# Designing a nanobody against CutA

The site on CutA, the divalent-cation tolerance protein from Candidatus Verstraetearchaeota, posed a problem of mixed chemistry. Its helices placed acidic side chains among arginines and a leucine, its strands carried aromatic rings beside glutamates, and a loop exposed hydroxyl and backbone groups. A binder had to cover the nonpolar patches while compensating polar groups for the water they lost.

Target sequence: MYAVVFITVGSKDEAHRIAHELVNKGLAACINIIGGVESVFYWQGKIETAPEHLLIVKTTKDRLDLLVKRTKELHTYSVPEIIWFTLEGGLKEYLDWIKNSTERA

Starting nanobody: QVQLVESGGGLVQAGGSLRLSCAASGRTSSIVYMAWFRRAPGKEREFVAAIYWSDGSTYYTDSVKGRFTISRDHAKNTVSLQMNSLRPEDTAVYYCAAVWKDGRPRGGKTSWGQGTRVTVSA

Backbone model:
Amino acid sequence: MYAVVFITVGSKDEAHRIAHELVNKGLAACINIIGGVESVFYWQGKIETAPEHLLIVKTTKDRLDLLVKRTKELHTYSVPEIIWFTLEGGLKEYLDWIKNSTERA
Amino acid sequence: QVQLVESGGGLVQAGGSLRLSCAASGRTSSIVYMAWFRRAPGKEREFVAAIYWSDGSTYYTDSVKGRFTISRDHAKNTVSLQMNSLRPEDTAVYYCAAVWKDGRPRGGKTSWGQGTRVTVSA
């Protein structure tokens, strides 16, 4: 089974470090890095905003536990956003590529 | 909070070497990584190298790979940057940074050193 994982990170440098690590370790096949994210959230009685980067991670479900562990080790937030969906489907050749890319580790 | 004290800058000829040092104090158990950034005249501050405090993993910007080495002394909470094969384009003010967790769910804190000047003459 295949998964898409959303990870938010506070800086471009950290986003690139996490993305390269996850791909190099075969924990992800591909990661899109999206800048220009502004997050709005409630903390200690106030609405706060923060500039962030979004990682859209394509992987297999059997890599999720290791992916989460390694991401937490590199992430600088106390409670990082690491959430995912199971894919209902996709282009067969692309899904096969995800599987092959995450099995090389 | 986390406080940083830098040392080791100076003037050096191209091809030479220099070693920068940075000591951290305060809430050092909350440090995720320490890093060096630099700011060349007329340019924005750029990432140079980072070292993760827990496992010692290192990361470098492409222009310094193979020439610069970041290292740590975990017991003394210090980080060093060994700069070899220096080039005139490495001339900059070098800043030590520590990124640490302050308990907020989103957003780590960054502490910055005062900066130390490195000048590489042709």

All structures and binding effects were computed, with a model scoring each interface, and none was measured. Residues are numbered sequentially along each chain, without an antibody numbering scheme. Every swap was made in the nanobody, and each mutant was compared with the parent sequence, meaning the best design up to that point.

## CDR3 at the target loop and CDR2 at the helices

K101R, in CDR3, left predicted affinity about the same. The lysine had rested against target T76 and Y77. Arginine lay against Y77 and S78 and hydrogen-bonded to the target backbone at K72, H75 and Y77. Meanwhile, binder Y33 lost its contacts with target E14, and binder R104 lost its backbone hydrogen bond to target S78, which may have offset the new bonds. The swap was not kept.

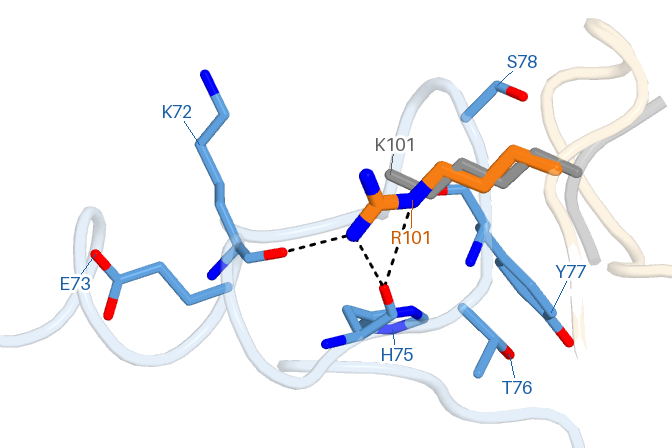
K101R is shown near target K72, H75, T76, Y77 and S78, with the old side chain gray, the new one orange and target residues blue. In every panel, a dashed line is a polar contact in that particular model; the text counts only contacts that most of the models share.

Y59Q in CDR2, combined with G103Y in CDR3, gave a large predicted loss. Y59 had lain against target R17, while G103 had only grazed target S78. The mutant could not be placed reliably, so its contacts were unknown. Either removing a ring from the helical face or crowding CDR3 with one could have been responsible.

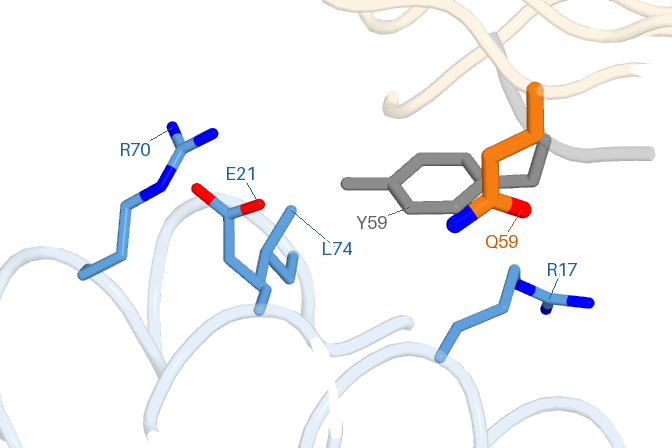
Y59Q is shown with target R17, E21, R70 and L74.

G108H, further along CDR3, scored level with the parent sequence. Glycine had made only glancing contact with target T76 and Y77, whereas histidine leaned on T76 and hydrogen-bonded to it. Binder Y33 again let go of target E14, so one contact may simply have been traded for another. Glycine was retained.

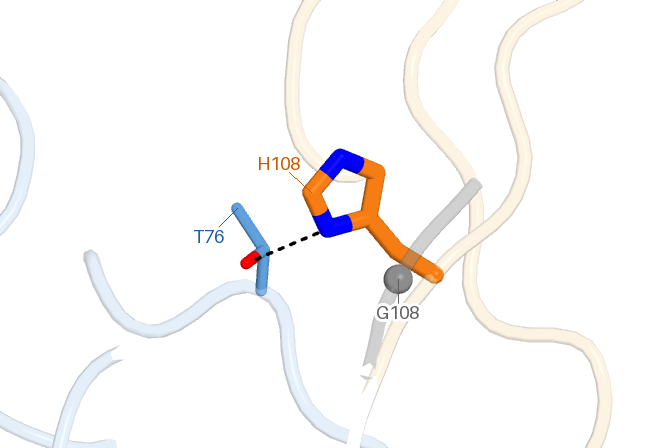
G108H is shown beside target T76.

The CDR3 pair G103N and G108T was predicted to destabilize the complex. The glycines had sat at the fringe of the target loop, G103 near S78 and G108 near T76 and Y77, and no dependable structure emerged for their replacements. Glycine permits backbone shapes that other residues resist, so the swaps may have strained CDR3, though neither could be singled out.

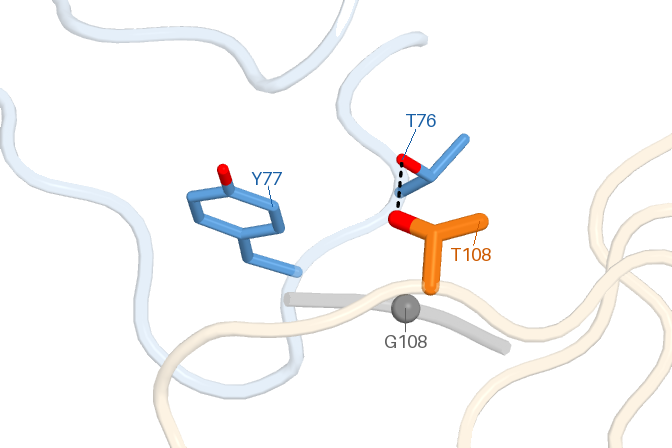
G108T is shown with target T76 and Y77.

With K101R and R104G together, predicted affinity fell. R104, in CDR3, had lain against target W43, formed a salt bridge with target E48 and hydrogen-bonded through its backbone to target S78. The mutant's binding geometry was uncertain. Because K101R alone had been neutral, the loss pointed to R104G, which removed a side chain suited to both an aromatic ring and a nearby acid.

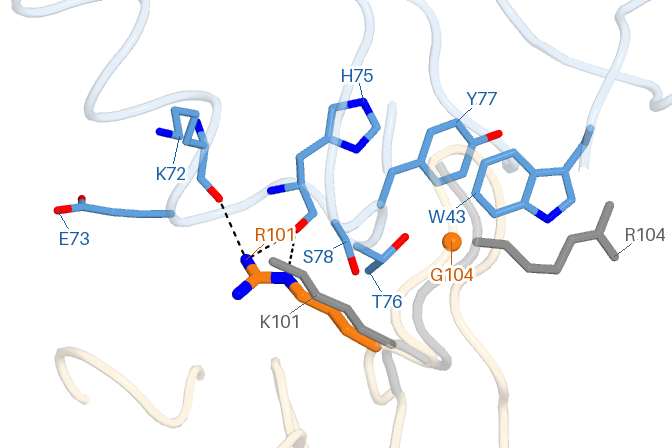
K101R and R104G are shown with target W43 and loop residues H75 to S78.

V99N, near the start of CDR3, was inferior by the score. Valine had made nonpolar contact with target T76, and the asparagine mutant gave no trustworthy arrangement to compare. An amide is costly to bury without hydrogen-bond partners, so it plausibly suited this spot less well. The starting nanobody remained the parent sequence.

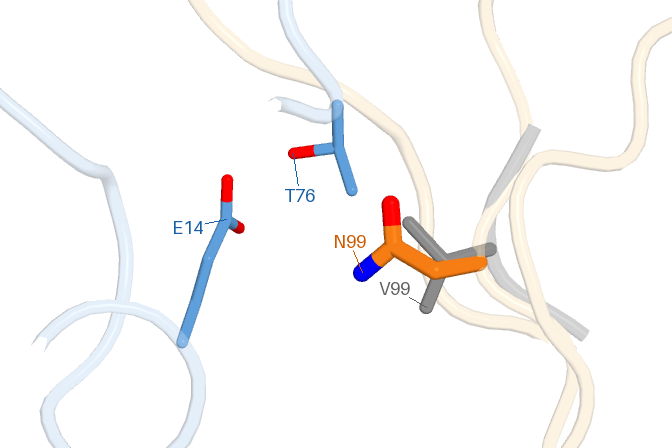
V99N is shown with target E14 and T76.

K101N produced neither a predicted gain nor a loss. In place of lysine's contacts with target T76 and Y77, the shorter asparagine hydrogen-bonded to the T76 backbone. Binder Y59 gained a hydrogen bond to target R70 and contact with target L74, while binder P105 lost its backbone hydrogen bond and packing with target V79. These changes appeared to balance, and the parent sequence stayed as it was.

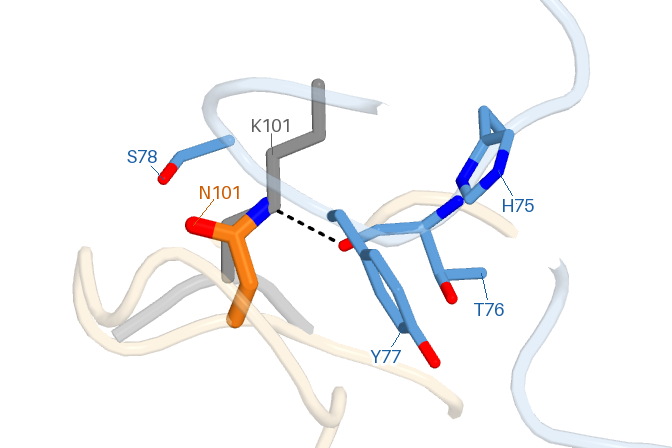
K101N is shown with target H75, T76, Y77 and S78.

## The edge of CDR2 and the residues around target T76 and S78

W53M, in CDR2, was predicted to stabilize the complex. Neither tryptophan nor methionine touched the target consistently, so direct contacts did not explain the result. Nearby, binder S57 gained a hydrogen bond to target R70, suggesting that a smaller, more flexible side chain let CDR2 settle differently. This mutant became the parent sequence.

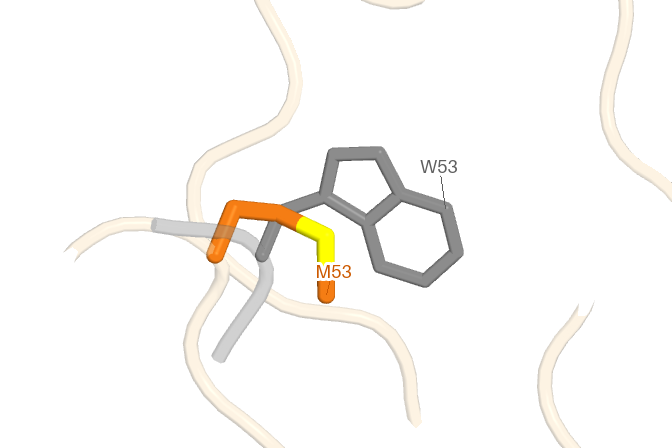
W53M is shown with no target residue close enough to be drawn.

G103S made no appreciable difference to predicted affinity. In the new parent sequence, the G103 backbone hydrogen-bonded to target S78. Serine gave up that bond and only brushed target W43 and S78, but binder Y52 gained a hydrogen bond to the backbone of target L74, perhaps in compensation. The swap was set aside.

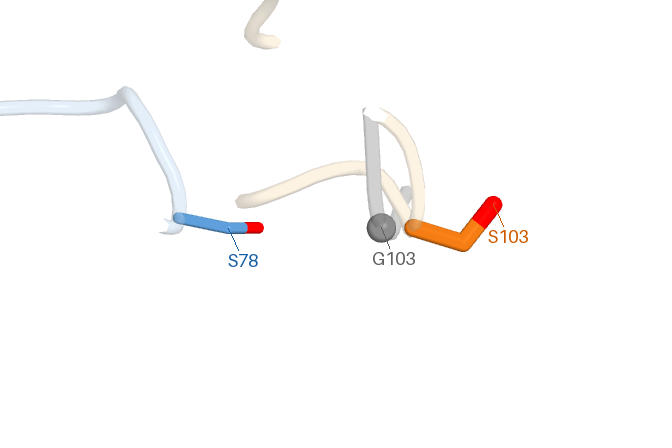
G103S is shown beside target S78.

K101L brought a predicted loss. Leucine covered target T76 and Y77 as lysine had. Binder G103 lost its bond to target S78, although binder G108 gained a backbone hydrogen bond with target T76 and framework residue F47 met target R17. Since arginine and asparagine had been tolerated in the starting nanobody, position 101 seemed to prefer a polar end group beside the exposed backbone of the target loop.

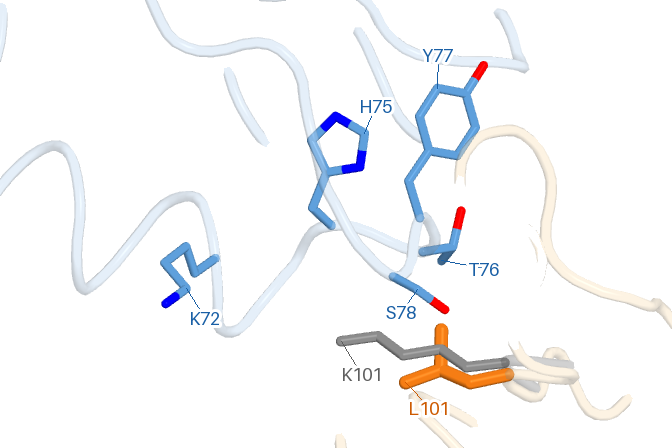
K101L is shown with target K72, H75, T76, Y77 and S78.

The G103M mutant was on a par with the parent sequence. Like serine, methionine lost the backbone bond to target S78 and made only marginal contact there, while binder F47 gained contact with target R17. The long side chain apparently found room but little to hold, and it was not carried forward.

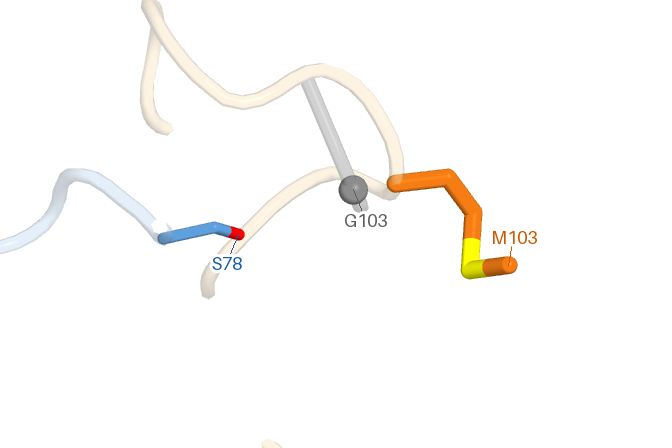
G103M is shown beside target S78.

When V99A and K101N were combined in CDR3, predicted affinity rose. Alanine preserved valine's contact with target T76, and asparagine again replaced lysine's packing with a hydrogen bond to the T76 backbone. Binder F37, in the framework, reached target D13, and binder Y52 bonded to the backbone of target L74. In exchange, binder Y33 left target T76, and binder S57 and P105 lost their hydrogen bonds to target R70 and V79, respectively.

Shorter side chains may have let the nanobody seat differently against the loop. K101N alone had been neutral, which hinted at a role for V99A, but that comparison predated W53M and alanine was never tested alone. Both swaps entered the parent sequence.

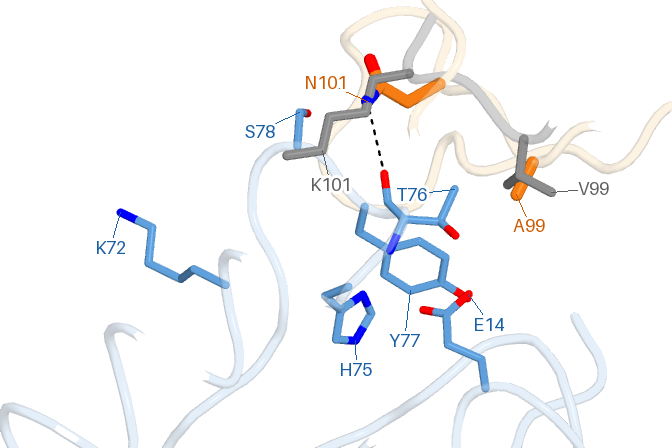
V99A and K101N are shown with target E14, K72 and loop residues H75 to S78.

V32A, in CDR1, was inferior to this parent sequence by the score. Alanine still touched target T76, but the backbones of binder G103 and R104 lost their hydrogen bonds to target S78, and binder D55 came close to the like-charged target E73. A new hydrogen bond from binder Y59 to target E21 and contact between binder P105 and target F41 did not make up the difference. Valine's extra bulk may have helped keep the target loop aligned with CDR3.

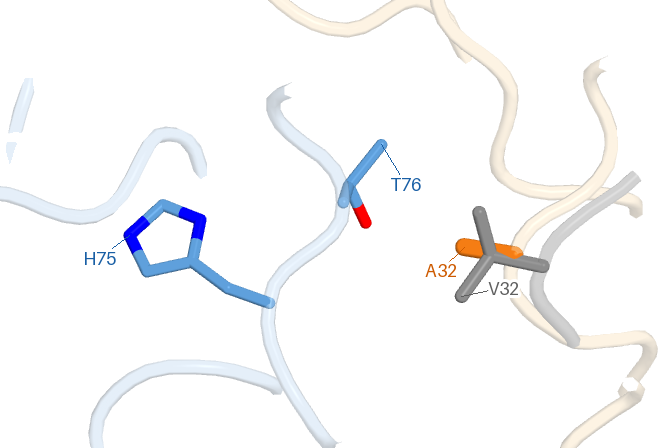
V32A is shown with target H75 and T76.

## The helical face and the CDR3 contacts near the strands

Y59F, in CDR2, gave a predicted gain. Tyrosine had lain against target R17 and L74 and hydrogen-bonded to target R70. Phenylalanine lost that bond, kept the packing and extended it to target E21. The gain came even though binder D55 approached target E73 and binder Y33 lost its packing against target E14. Without the hydroxyl, the ring was probably freer to fit over the leucine and the hydrocarbon stems of the charged side chains. The swap was carried forward.

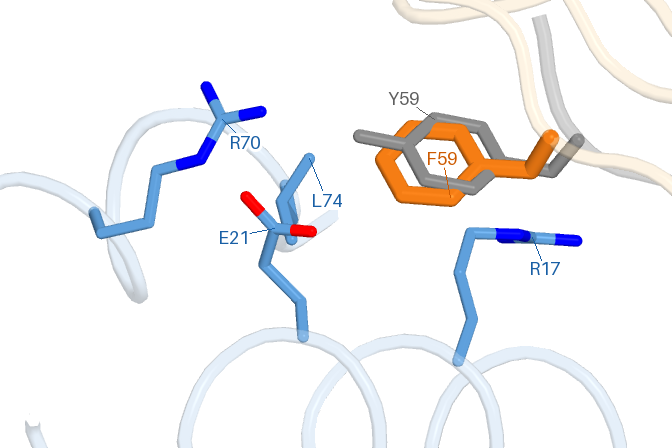
Y59F is shown with target R17, E21, R70 and L74.

F59W in CDR2, together with R106W in CDR3, was predicted to destabilize the complex. W59 covered the same target residues as phenylalanine. R106 had lain against target F41 and Y77 and formed salt bridges with target E52 and E81, whereas W106 touched target F41 and W43 and offered the acids no charge. Binder P105 gained backbone hydrogen bonds with target S78 and V79, but binder G103 lost its bond to S78, and binder D55 moved away from both target E73 and its salt-bridge partner, target R70. Lost charge pairing was a plausible cause, although the effects of the two swaps could not be separated.

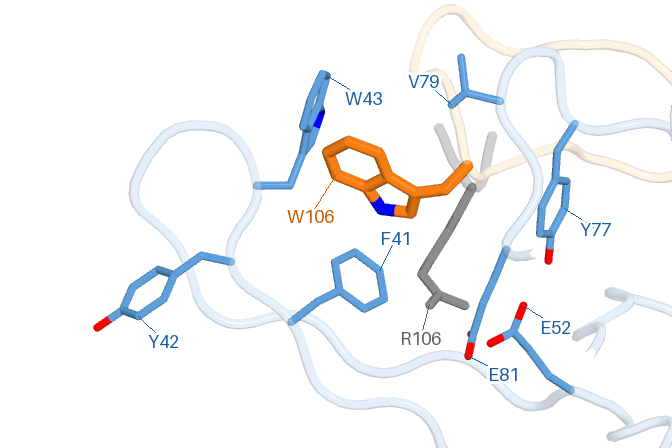
R106W is shown with target residues including F41, W43, E52, Y77 and E81.

Predicted affinity fell with G103L. Leucine kept the backbone hydrogen bond that glycine had made to target S78, so the local contacts did not explain the drop. Further away, binder Y33 lost its hydrogen bond to target R17, while binder F47 gained contact with target D13 and R17, and binder P105 with target V79. Serine and methionine had been tolerated in an earlier parent sequence, so leucine's branched shape or the changed background seemed likelier causes than a strict need for glycine.

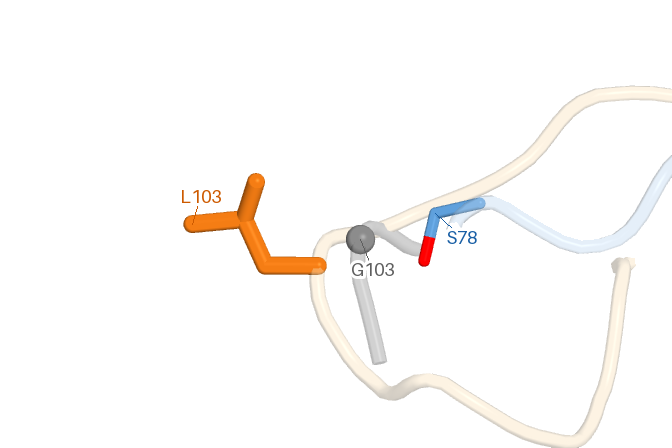
G103L is shown beside target S78.

Y52F, in CDR2, caused a large predicted loss. The tyrosine had rested on target R17 and L74 while hydrogen-bonding to R17 and to the L74 backbone. Phenylalanine preserved the packing but made neither bond. Binder R104 also lost its bond to target S78, and added packing by binder Y33 and R106 did not compensate. The same chemical change had been favorable at position 59, which suggested that a hydroxyl's value depended on its partners, and that this one helped fix CDR2 against the helices.

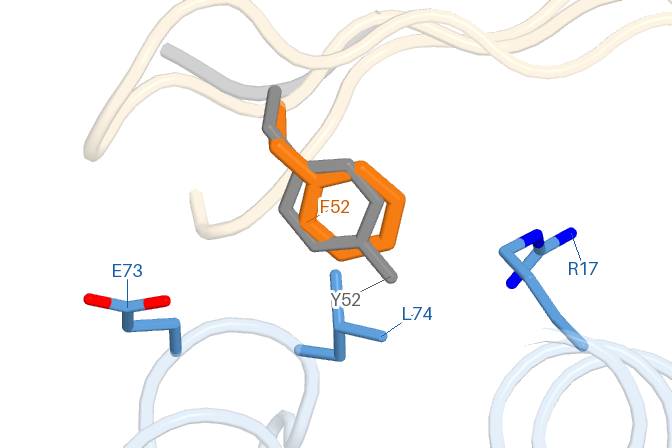
Y52F is shown with target R17, E73 and L74.

Y33K, in CDR1, was far inferior by the score. Tyrosine had hydrogen-bonded to target E14 and R17 and lain against the arginine. Lysine formed a salt bridge with E14 but put a positive charge next to R17. Binder Y52 lost its bond to target L74, and binder G103 and R104 lost theirs to target S78, despite new contacts such as a bond from binder S54 to the backbone of target E73. A neutral hydroxyl can serve an acid and a base at once, whereas lysine probably attracted one and repelled the other.

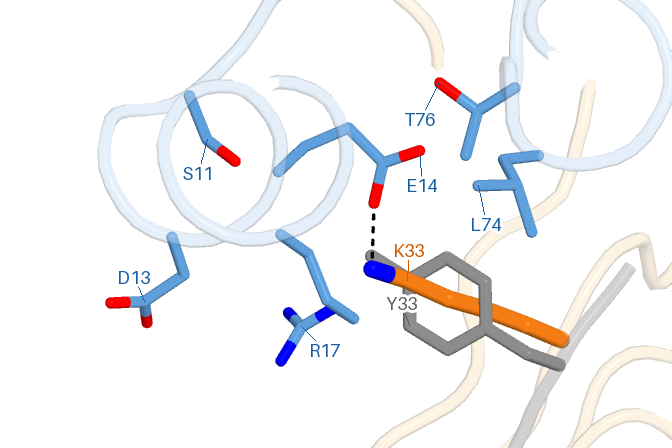
Y33K is shown with target residues including D13, E14, R17 and T76.

With Y52R, predicted affinity fell sharply. Arginine gave up the tyrosine's contacts with target R17 and L74, instead lying against target E73 and hydrogen-bonding to the backbone of target K72 and E73. Binder Y33 lost its bond to target E14 and binder D55 its salt bridge with target R70, although framework residue R45 paired with target D13. Taken with Y52F, this suggested that position 52 needed both ring and hydroxyl, and that hydrogen bonds to other partners were no substitute.

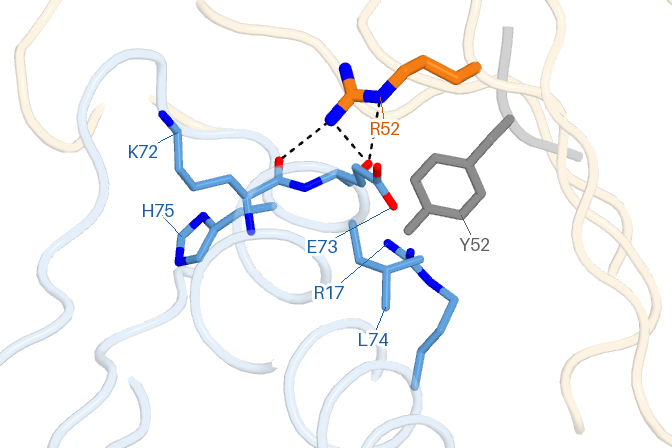
Y52R is shown with target R17, K72, E73, L74 and H75.

## The whole interface

The best design carried W53M, Y59F, V99A and K101N. It was far superior to the starting nanobody by the score, although its interface was predicted with only moderate confidence.

Final nanobody: QVQLVESGGGLVQAGGSLRLSCAASGRTSSIVYMAWFRRAPGKEREFVAAIYMSDGSTFYTDSVKGRFTISRDHAKNTVSLQMNSLRPEDTAVYYCAAAWNDGRPRGGKTSWGQGTRVTVSA

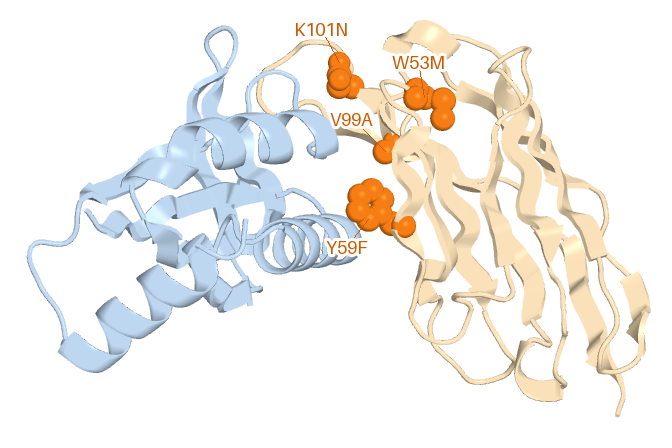
The final complex is shown with the target pale blue, the binder pale orange and the side chains changed by W53M, Y59F, V99A and K101N as orange spheres.

On the target's helices, the predictions favored neutral aromatic side chains around R17. Binder Y33 linked target E14 and R17, binder Y52 linked R17 to the L74 backbone, and a plain phenyl ring suited binder position 59. Binder D55 and S57 supplied polar partners for target R70, and methionine was preferred to tryptophan at binder position 53, apparently indirectly.

Around target T76, they favored valine at binder position 32 and the pairing of alanine at 99 with asparagine at 101. At the strands, they favored keeping binder R104 and R106, each of which combined contact with aromatic target residues and charge pairing with glutamate, although the evidence for both came from double mutants.

The predictions argued most strongly against removing the hydroxyl at binder position 52 or placing a positive charge at 33 or 52. They also disfavored alanine at 32, asparagine at 99 and leucine at 101 or 103, and no mutant that replaced glycine at 103 or 108 gave a predicted gain.